# Substitutions in a minibinder against phosphatidylserine decarboxylase

The target is phosphatidylserine decarboxylase, or one domain of it.

Target sequence: MTSDLDLAFKEAFSSISELNEAVAPDIMLKFYAYYKQATFGSTFPFDVKLDVRNAFKINAWMQLKNMSAKQAKKEYIKLAMIVLKAKIK

Starting binder sequence: SSEAAAILRSAEWLVVIARQFIDNLRKSKKDPKAQKEVIKKIESLLDKGKIVLYNYLYKIPNL

Predicted structure:
Amino acid sequence: MTSDLDLAFKEAFSSISELNEAVAPDIMLKFYAYYKQATFGSTFPFDVKLDVRNAFKINAWMQLKNMSAKQAKKEYIKLAMIVLKAKIK
Amino acid sequence: SSEAAAILRSAEWLVVIARQFIDNLRKSKKDPKAQKEVIKKIESLLDKGKIVLYNYLYKIPNL
């Protein structure tokens, strides 16, 4: 059953995905980590090719170990609102 | 410029994260060979400077 939080999360993800401007790598790592934790929980992959970018992405996701899907969605939305507000002009 | 200052702050934060990640990998014993290779690559980027690390990570996919 789809909640208001799930709808807000999907909208935030769509808006961030549609950005034409580059976002700083530290912010993109946070978006990646919150999205993965919200969607997949702590199911960290073992078979991903380990390179620098994947290492940073997986490490950021692993730092959210034990964060609930609900909290991860809230954090994603919060960060998205800050980023999108900065881009409105 | 304020844009350059924001890039420098982001690059400095990425250096902190990179050092924390190396420390975490050294504590893990799960795949020591692959870990050493990734640590060497990260250390090489750190040696080249924070802006090089920033640019290397610039196009992280959203997923």
């Amino acid at each position: 059953m789809t909640s208001d939080l799930d709808l807000a999360f999907k909208e935030a993800f769509s808006s961030i995905s549609e950005l034409n401007e580059a976002v700083a790598p530290d912010i993109m790592l946070k978006f990646y980590a919150y999205y993965k934790q919200a969607t997949f929980g702590s199911t960290f992959p073992f078979d991903v090719k380990l390179d620098v970018r994947n290492a940073f992405k997986i490490n950021a996701w692993m730092q959210l170990k034990n964060m609930s899907a609900k909290q991860a969605k809230k954090e994603y939305i919060k960060l998205a609102m800050i980023v999108l507000k900065a881009k409105i002009k | 410029s304020s844009e350059a200052a924001a890039i420098l702050r982001s690059a400095e934060w990425l250096v902190v994260i990179a050092r924390q990640f190396i420390d975490n990998l050294r504590k893990s014993k799960k795949d020591p060979k692959a870990q050493k290779e990734v640590i060497k690559k990260i250390e090489s980027l750190l040696d080249k400077g924070k802006i090089v690390l920033y640019n290397y990570l610039y196009k992280i996919p959203n997923l």

All structures and binding effects described here are predicted by computation, and none has been measured.

## Phe21Val

Problem: The starting binder is the first reference, the design that a mutant is made from and compared with. Its Phe21, in helix 1, rests against target Ala55 and Asn59. How does a smaller valine fare?

Solution: The mutant ranks far better and becomes the reference. Val21 keeps both partners and adds target Phe56, while binder Leu25, Ala34 and Gln35 reach target Leu50. A few contacts near the binder's C-terminus are lost. Removing the ring probably lets the helices settle closer to the target.

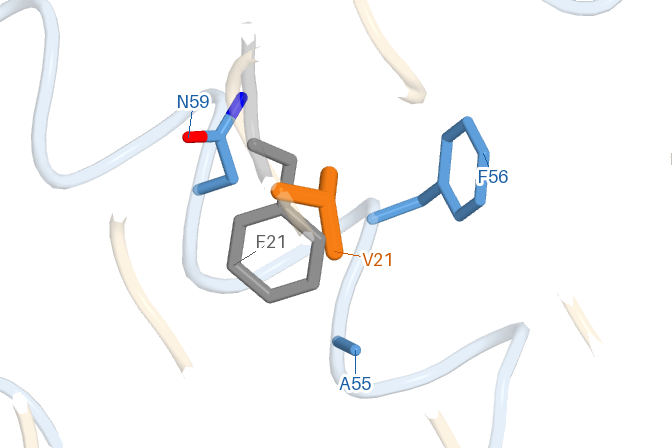
Phe21Val, with the old side chain in gray, the new in orange, and target Ala55, Phe56 and Asn59 in blue. The close-ups each come from a single predicted structure, whose polar contacts are dashed; the description keeps to bonds found in a majority of the models.

## Ala18Leu

Problem: Binder Ala18, in helix 1, touches target Phe56. What happens with leucine here?

Solution: The substitution is predicted to be severely damaging. Leu18 finds no lasting partner, and binder Leu14 loses target Asp26. The space beside target Phe56 seems to fit a methyl group but not a long, branched side chain.

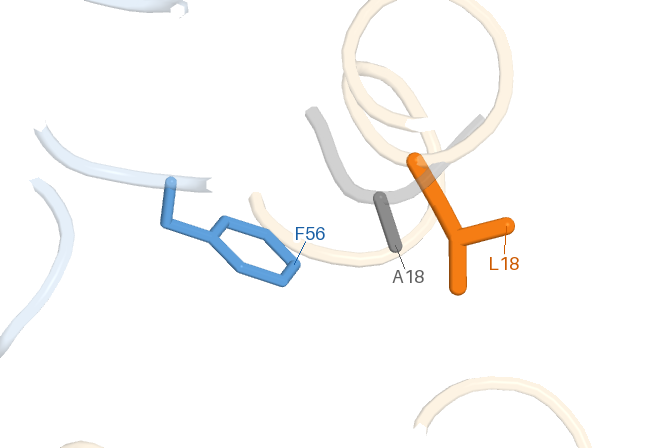
Ala18Leu beside target Phe56.

## Val21His

Problem: Binder Val21 meets target Ala55, Phe56 and Asn59. How does histidine compare?

Solution: It ranks far worse, and no reliable bound arrangement emerges. Both histidine and phenylalanine trail valine, suggesting a site too tight for a ring. Burying histidine's polar nitrogens may add to the cost.

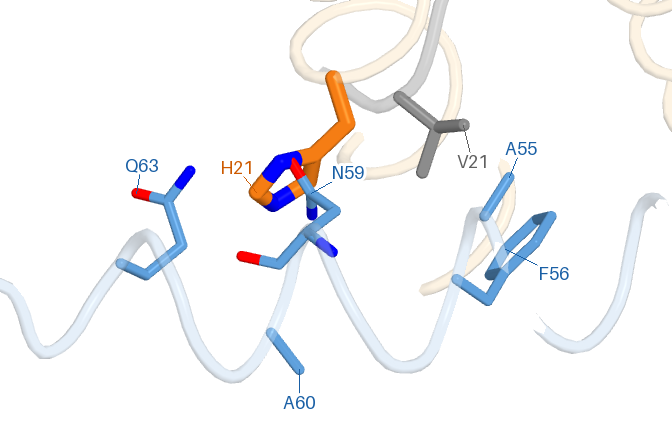
Val21His overlaid on the reference's pose, near target Ala55, Phe56 and Asn59.

## Asn62Tyr

Problem: At the end of helix 3, binder Asn62 only grazes target Lys57. What does tyrosine do?

Solution: The ranking hardly moves, so Asn62 stays. Tyr62 lies against target Met28, and binder Leu63 reaches target Tyr35. Contacts so near the chain's end may be too loosely held to matter.

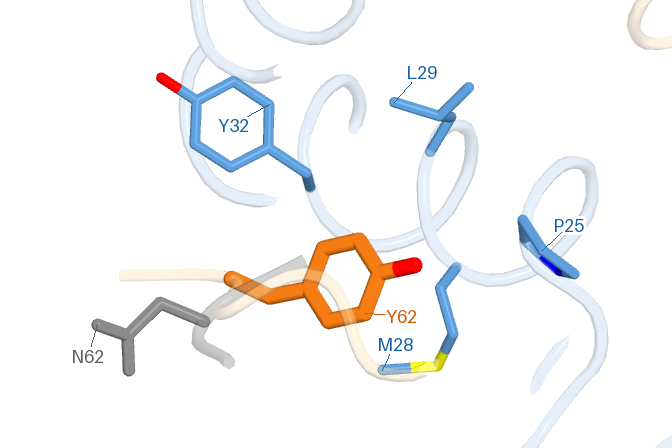
Asn62Tyr near target Met28, Leu29 and Tyr32, with the reference overlaid on the mutant's pose.

## Gln35Trp and Lys41Leu

Problem: In helix 2, binder Gln35 touches target Leu50, and binder Lys41 touches target Val52. How do tryptophan and leucine, both more hydrophobic, fare together?

Solution: The pair is predicted to be tolerated, without benefit, and is not kept. Trp35 spans target Leu50 and Ala55, and Leu41 retains target Val52. Helix 3 gains contacts, but binder Leu25 loses target Leu50, so gains and losses may cancel.

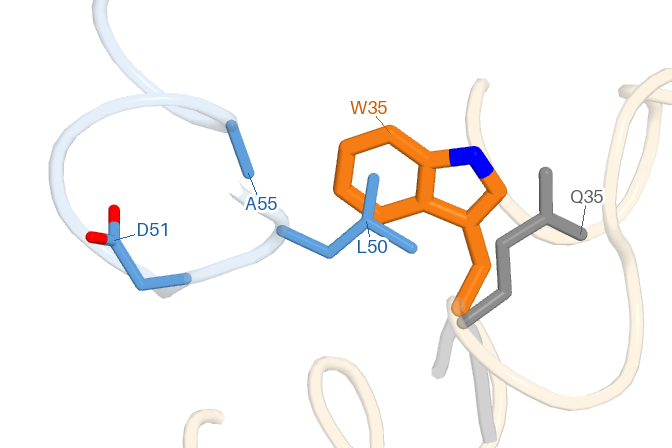
Gln35Trp with target Leu50, Asp51 and Ala55.

## Val21Phe and Ile42Leu

Problem: Binder Val21 contacts target Ala55, Phe56 and Asn59, while Ile42, in binder helix 2, contacts target Val52 and Phe56. What follows from phenylalanine at 21 and leucine at 42?

Solution: The calculation strongly disfavors the mutant and cannot place it on the target with confidence. Undoing Phe21Val could account for this by itself, so the effect of Leu42 remains unknown.

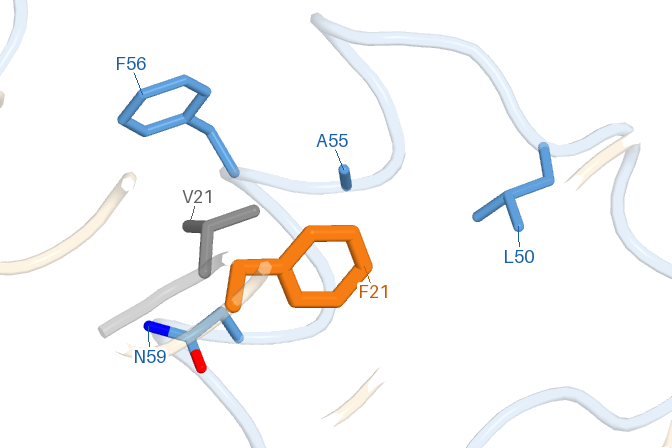
Val21Phe with target Leu50, Ala55, Phe56 and Asn59.

## Ile42Tyr

Problem: Binder Ile42 sits against target Val52 and Phe56. Where does tyrosine rank?

Solution: Far below the reference. There is no dependable pose from which to read contacts, but a long ring tipped with a hydroxyl plausibly fits poorly in this nonpolar space.

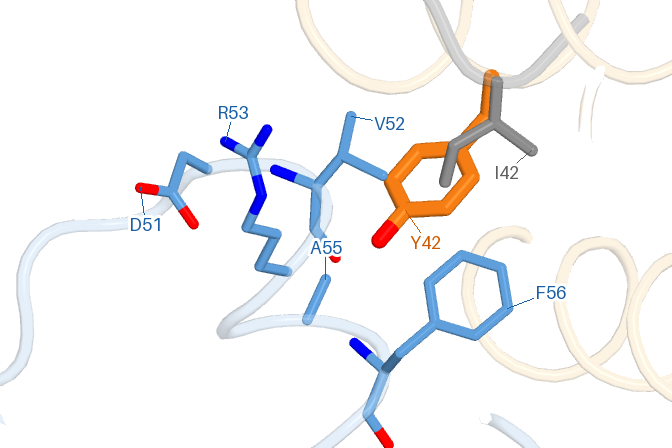
Ile42Tyr overlaid on the reference's pose, near target Val52, Arg53 and Phe56.

## Val21Phe and Asn62Gly

Problem: Binder Val21 lies against target Ala55, Phe56 and Asn59, and binder Asn62 brushes target Lys57. What if they become phenylalanine and glycine?

Solution: This mutant ranks far worse. Phe21 misses target Phe56, and Gly62 only skims target Tyr32 and Lys57. Binder Ala34 and Gln35 lose target Leu50, and binder Val38 loses target Val52. This partly reverses the changes seen with Phe21Val, so the ring probably props helix 2 away, though glycine may contribute.

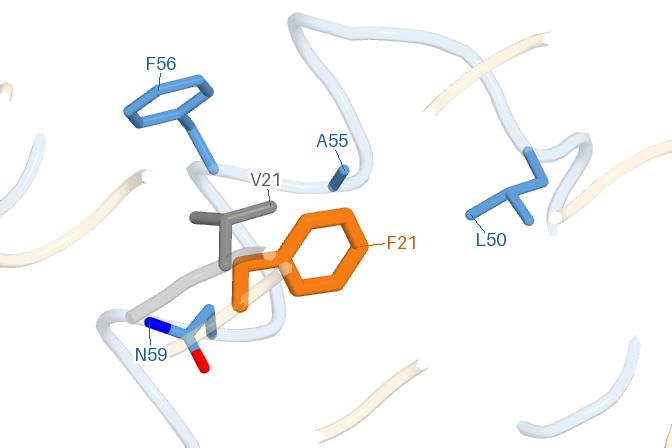
Val21Phe among target Leu50, Ala55, Phe56 and Asn59.

## Asp23Ala

Problem: Binder Asp23, in helix 1, has no stable contact with the target. What is the effect of alanine?

Solution: The substitution is disfavored by the calculation. Ala23 makes no steady contact either, and binder Trp13 gains target Lys30, so the contacts do not explain the result. The lost charge might matter within the binder itself.

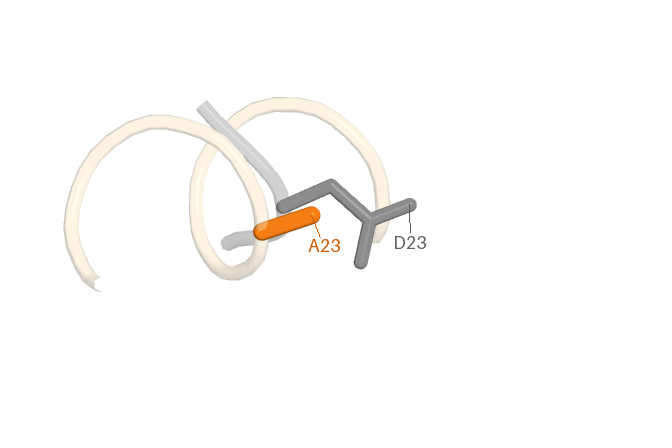
Asp23Ala, with no target residue near enough to show.

## Pro61Leu

Problem: Binder Pro61, in helix 3, also lacks a lasting target partner. How does leucine compare?

Solution: It is predicted to be advantageous, and this mutant becomes the reference. Leu61 reaches target Pro25, Leu29 and Lys57. Binder Ile60 gains target Val52 and a backbone hydrogen bond to target Arg53, and binder Ile17 meets target Leu29. Leucine likely helps by covering a hydrophobic patch, and perhaps by restoring the backbone NH that proline lacks.

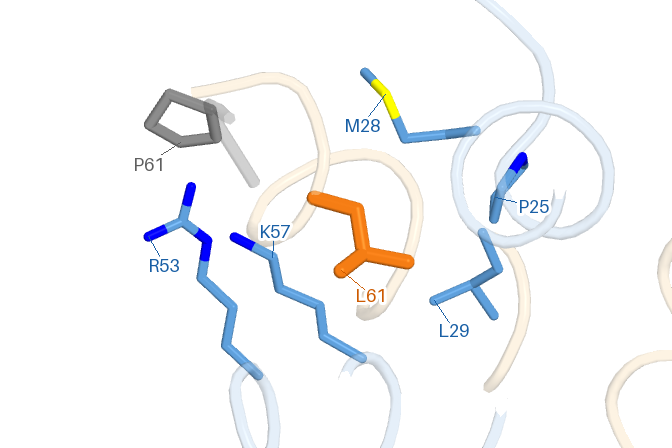
Pro61Leu near target Pro25, Leu29 and Lys57, with the earlier binder overlaid on the mutant's pose.

## Ser10Met and Lys41Leu

Problem: In helix 1, binder Ser10 hydrogen-bonds to target Asp26, while binder Lys41 leans on target Val52. What do methionine and leucine do in their places?

Solution: The mutant ranks worse. Met10 touches target Ala24 and Asp26 without the hydrogen bond, and Leu41 keeps target Val52. Binder Trp13 and Ile17 lose target Asp26 and Leu29, respectively. Depriving a carboxylate of its hydroxyl partner is a plausible cause, since Lys41Leu was tolerated in another pair, but neither substitution is tested alone.

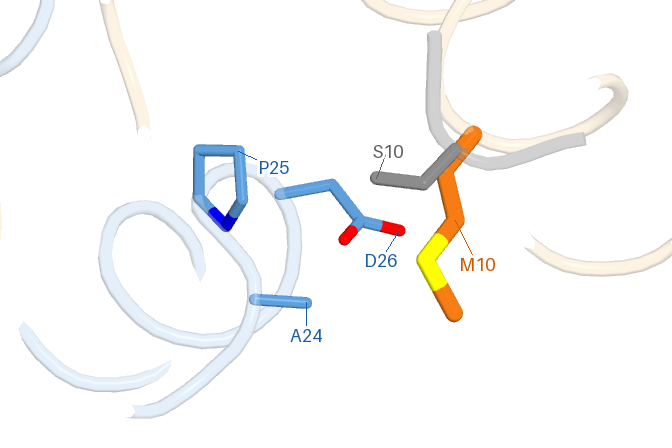
Ser10Met with target Ala24, Pro25 and Asp26.

## Lys30Gln and Gln35Val

Problem: Lys30, in a binder loop, rests on target Phe46, and binder Gln35 now only grazes target Leu50. How do glutamine at 30 and valine at 35 fare?

Solution: They rank about level with the reference and are not kept. Both new residues contact target Leu50, and binder Leu25 adds target Ala55. Giving up target Phe46 for these contacts appears to be an even trade.

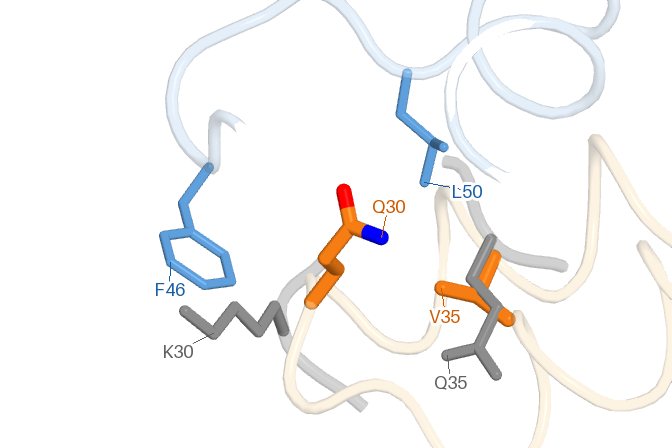
Lys30Gln and Gln35Val with target Phe46 and Leu50.

## Leu63Asn

Problem: The binder's C-terminal Leu63 holds no steady target contact. What does a polar asparagine change?

Solution: Very little: it is predicted to be tolerated, and the reference stands. Asn63 is equally unengaged, and binder Ile17 loses target Leu29 at no evident cost. The terminus is probably exposed enough to accept either residue.

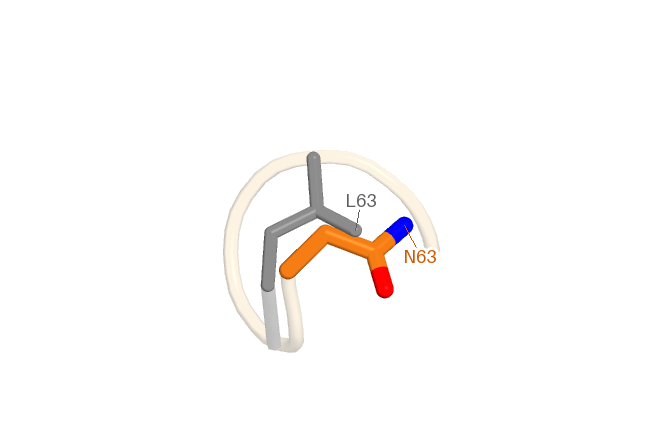
Leu63Asn, with no target residue close enough to draw.

## Ala34Glu

Problem: Binder Ala34, in helix 2, touches target Leu50. How does a charged glutamate rank?

Solution: About the same, so alanine stays. Glu34 still touches target Leu50, presumably through its methylene groups, leaving the carboxylate in water.

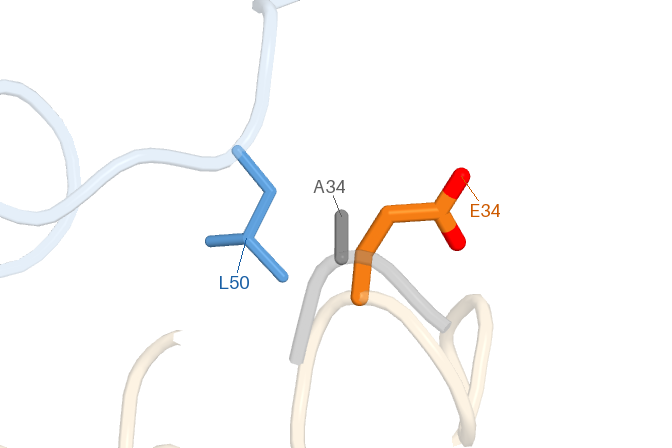
Ala34Glu beside target Leu50.

## Val38Arg

Problem: One turn further along helix 2, binder Val38 contacts target Leu50, Asp51 and Val52. What happens with arginine?

Solution: The substitution is predicted to be highly damaging, and no trustworthy pose results. Although target Asp51 could in principle offer a salt bridge, the flanking hydrophobic residues probably call for something compact and nonpolar.

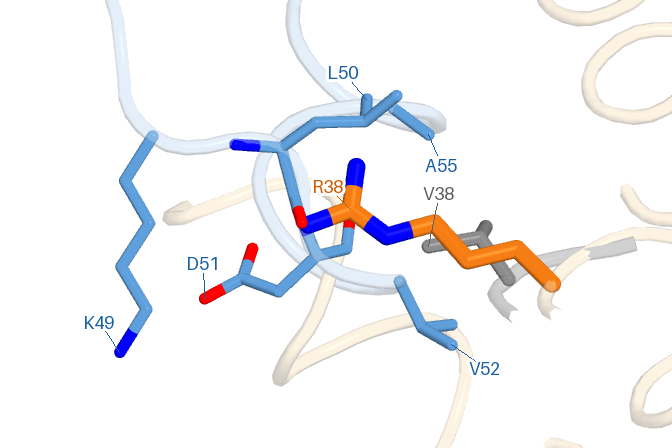
Val38Arg overlaid on the reference's pose, near target Leu50, Asp51 and Val52.

## Gln35Ala and Leu63Asn

Problem: Binder Gln35 skims target Leu50, and binder Leu63 has no stable partner. How does alanine at 35 combine with asparagine at 63?

Solution: The calculation favors the pair, which becomes the reference. Ala35 and Asn63 only brush target Leu50 and Arg53, respectively. Elsewhere, binder Ser10 adds packing against target Asp26 and binder Trp13 gains target Leu29 and Lys30, while binder Ile17 loses target Leu29 and binder Leu61 loses target Lys57. Leu63Asn alone is neutral, which points to Gln35Ala or the combination. Local contacts do not explain the gain, though alanine may stabilize helix 2.

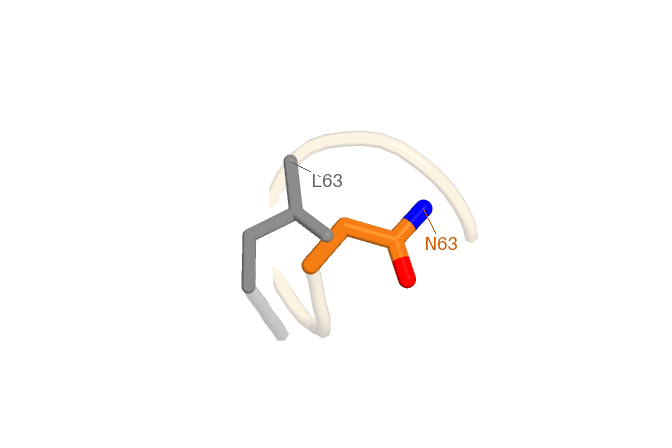
Leu63Asn in the double mutant, with no target residue within drawing range.

## Phe21Val, Gln35Ala, Pro61Leu and Leu63Asn together

The best design overall carries these four substitutions. It ranks far better than the start, and its interface is predicted with confidence.

Final binder sequence: SSEAAAILRSAEWLVVIARQVIDNLRKSKKDPKAAKEVIKKIESLLDKGKIVLYNYLYKILNN

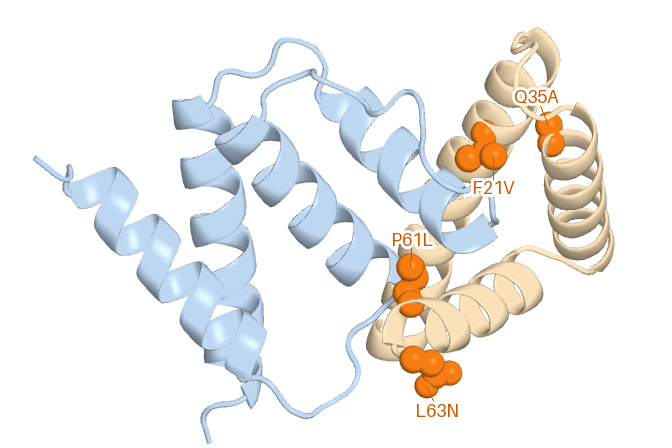
The whole final complex, with the target pale blue, the binder pale orange and the side chains that differ from the start as orange spheres.

The predictions favor compact, nonpolar side chains against the target surface formed by Leu50, Val52, Ala55 and Phe56. On the binder, that means alanine at 18, valine at 21 and 38, and isoleucine at 42. They also favor leucine over proline at 61, where it finally covers target Pro25, Met28 and Leu29.

Polar contacts border this core in the model. Binder Ser10 hydrogen-bonds to target Asp26, and binder Gln20 and Asn24, neither of them varied, do so to target Asn59. Binder positions 34, 35, 62 and 63 are more permissive, with Ala35 and Asn63 favored as a pair.

The predictions argue against rings at binder position 21, leucine at 18, arginine at 38 and tyrosine at 42. Less strongly, they discourage alanine at 23 and, probably, losing the hydroxyl at 10. Overall, they favor filling open hydrophobic surface without adding bulk where the fit is already close.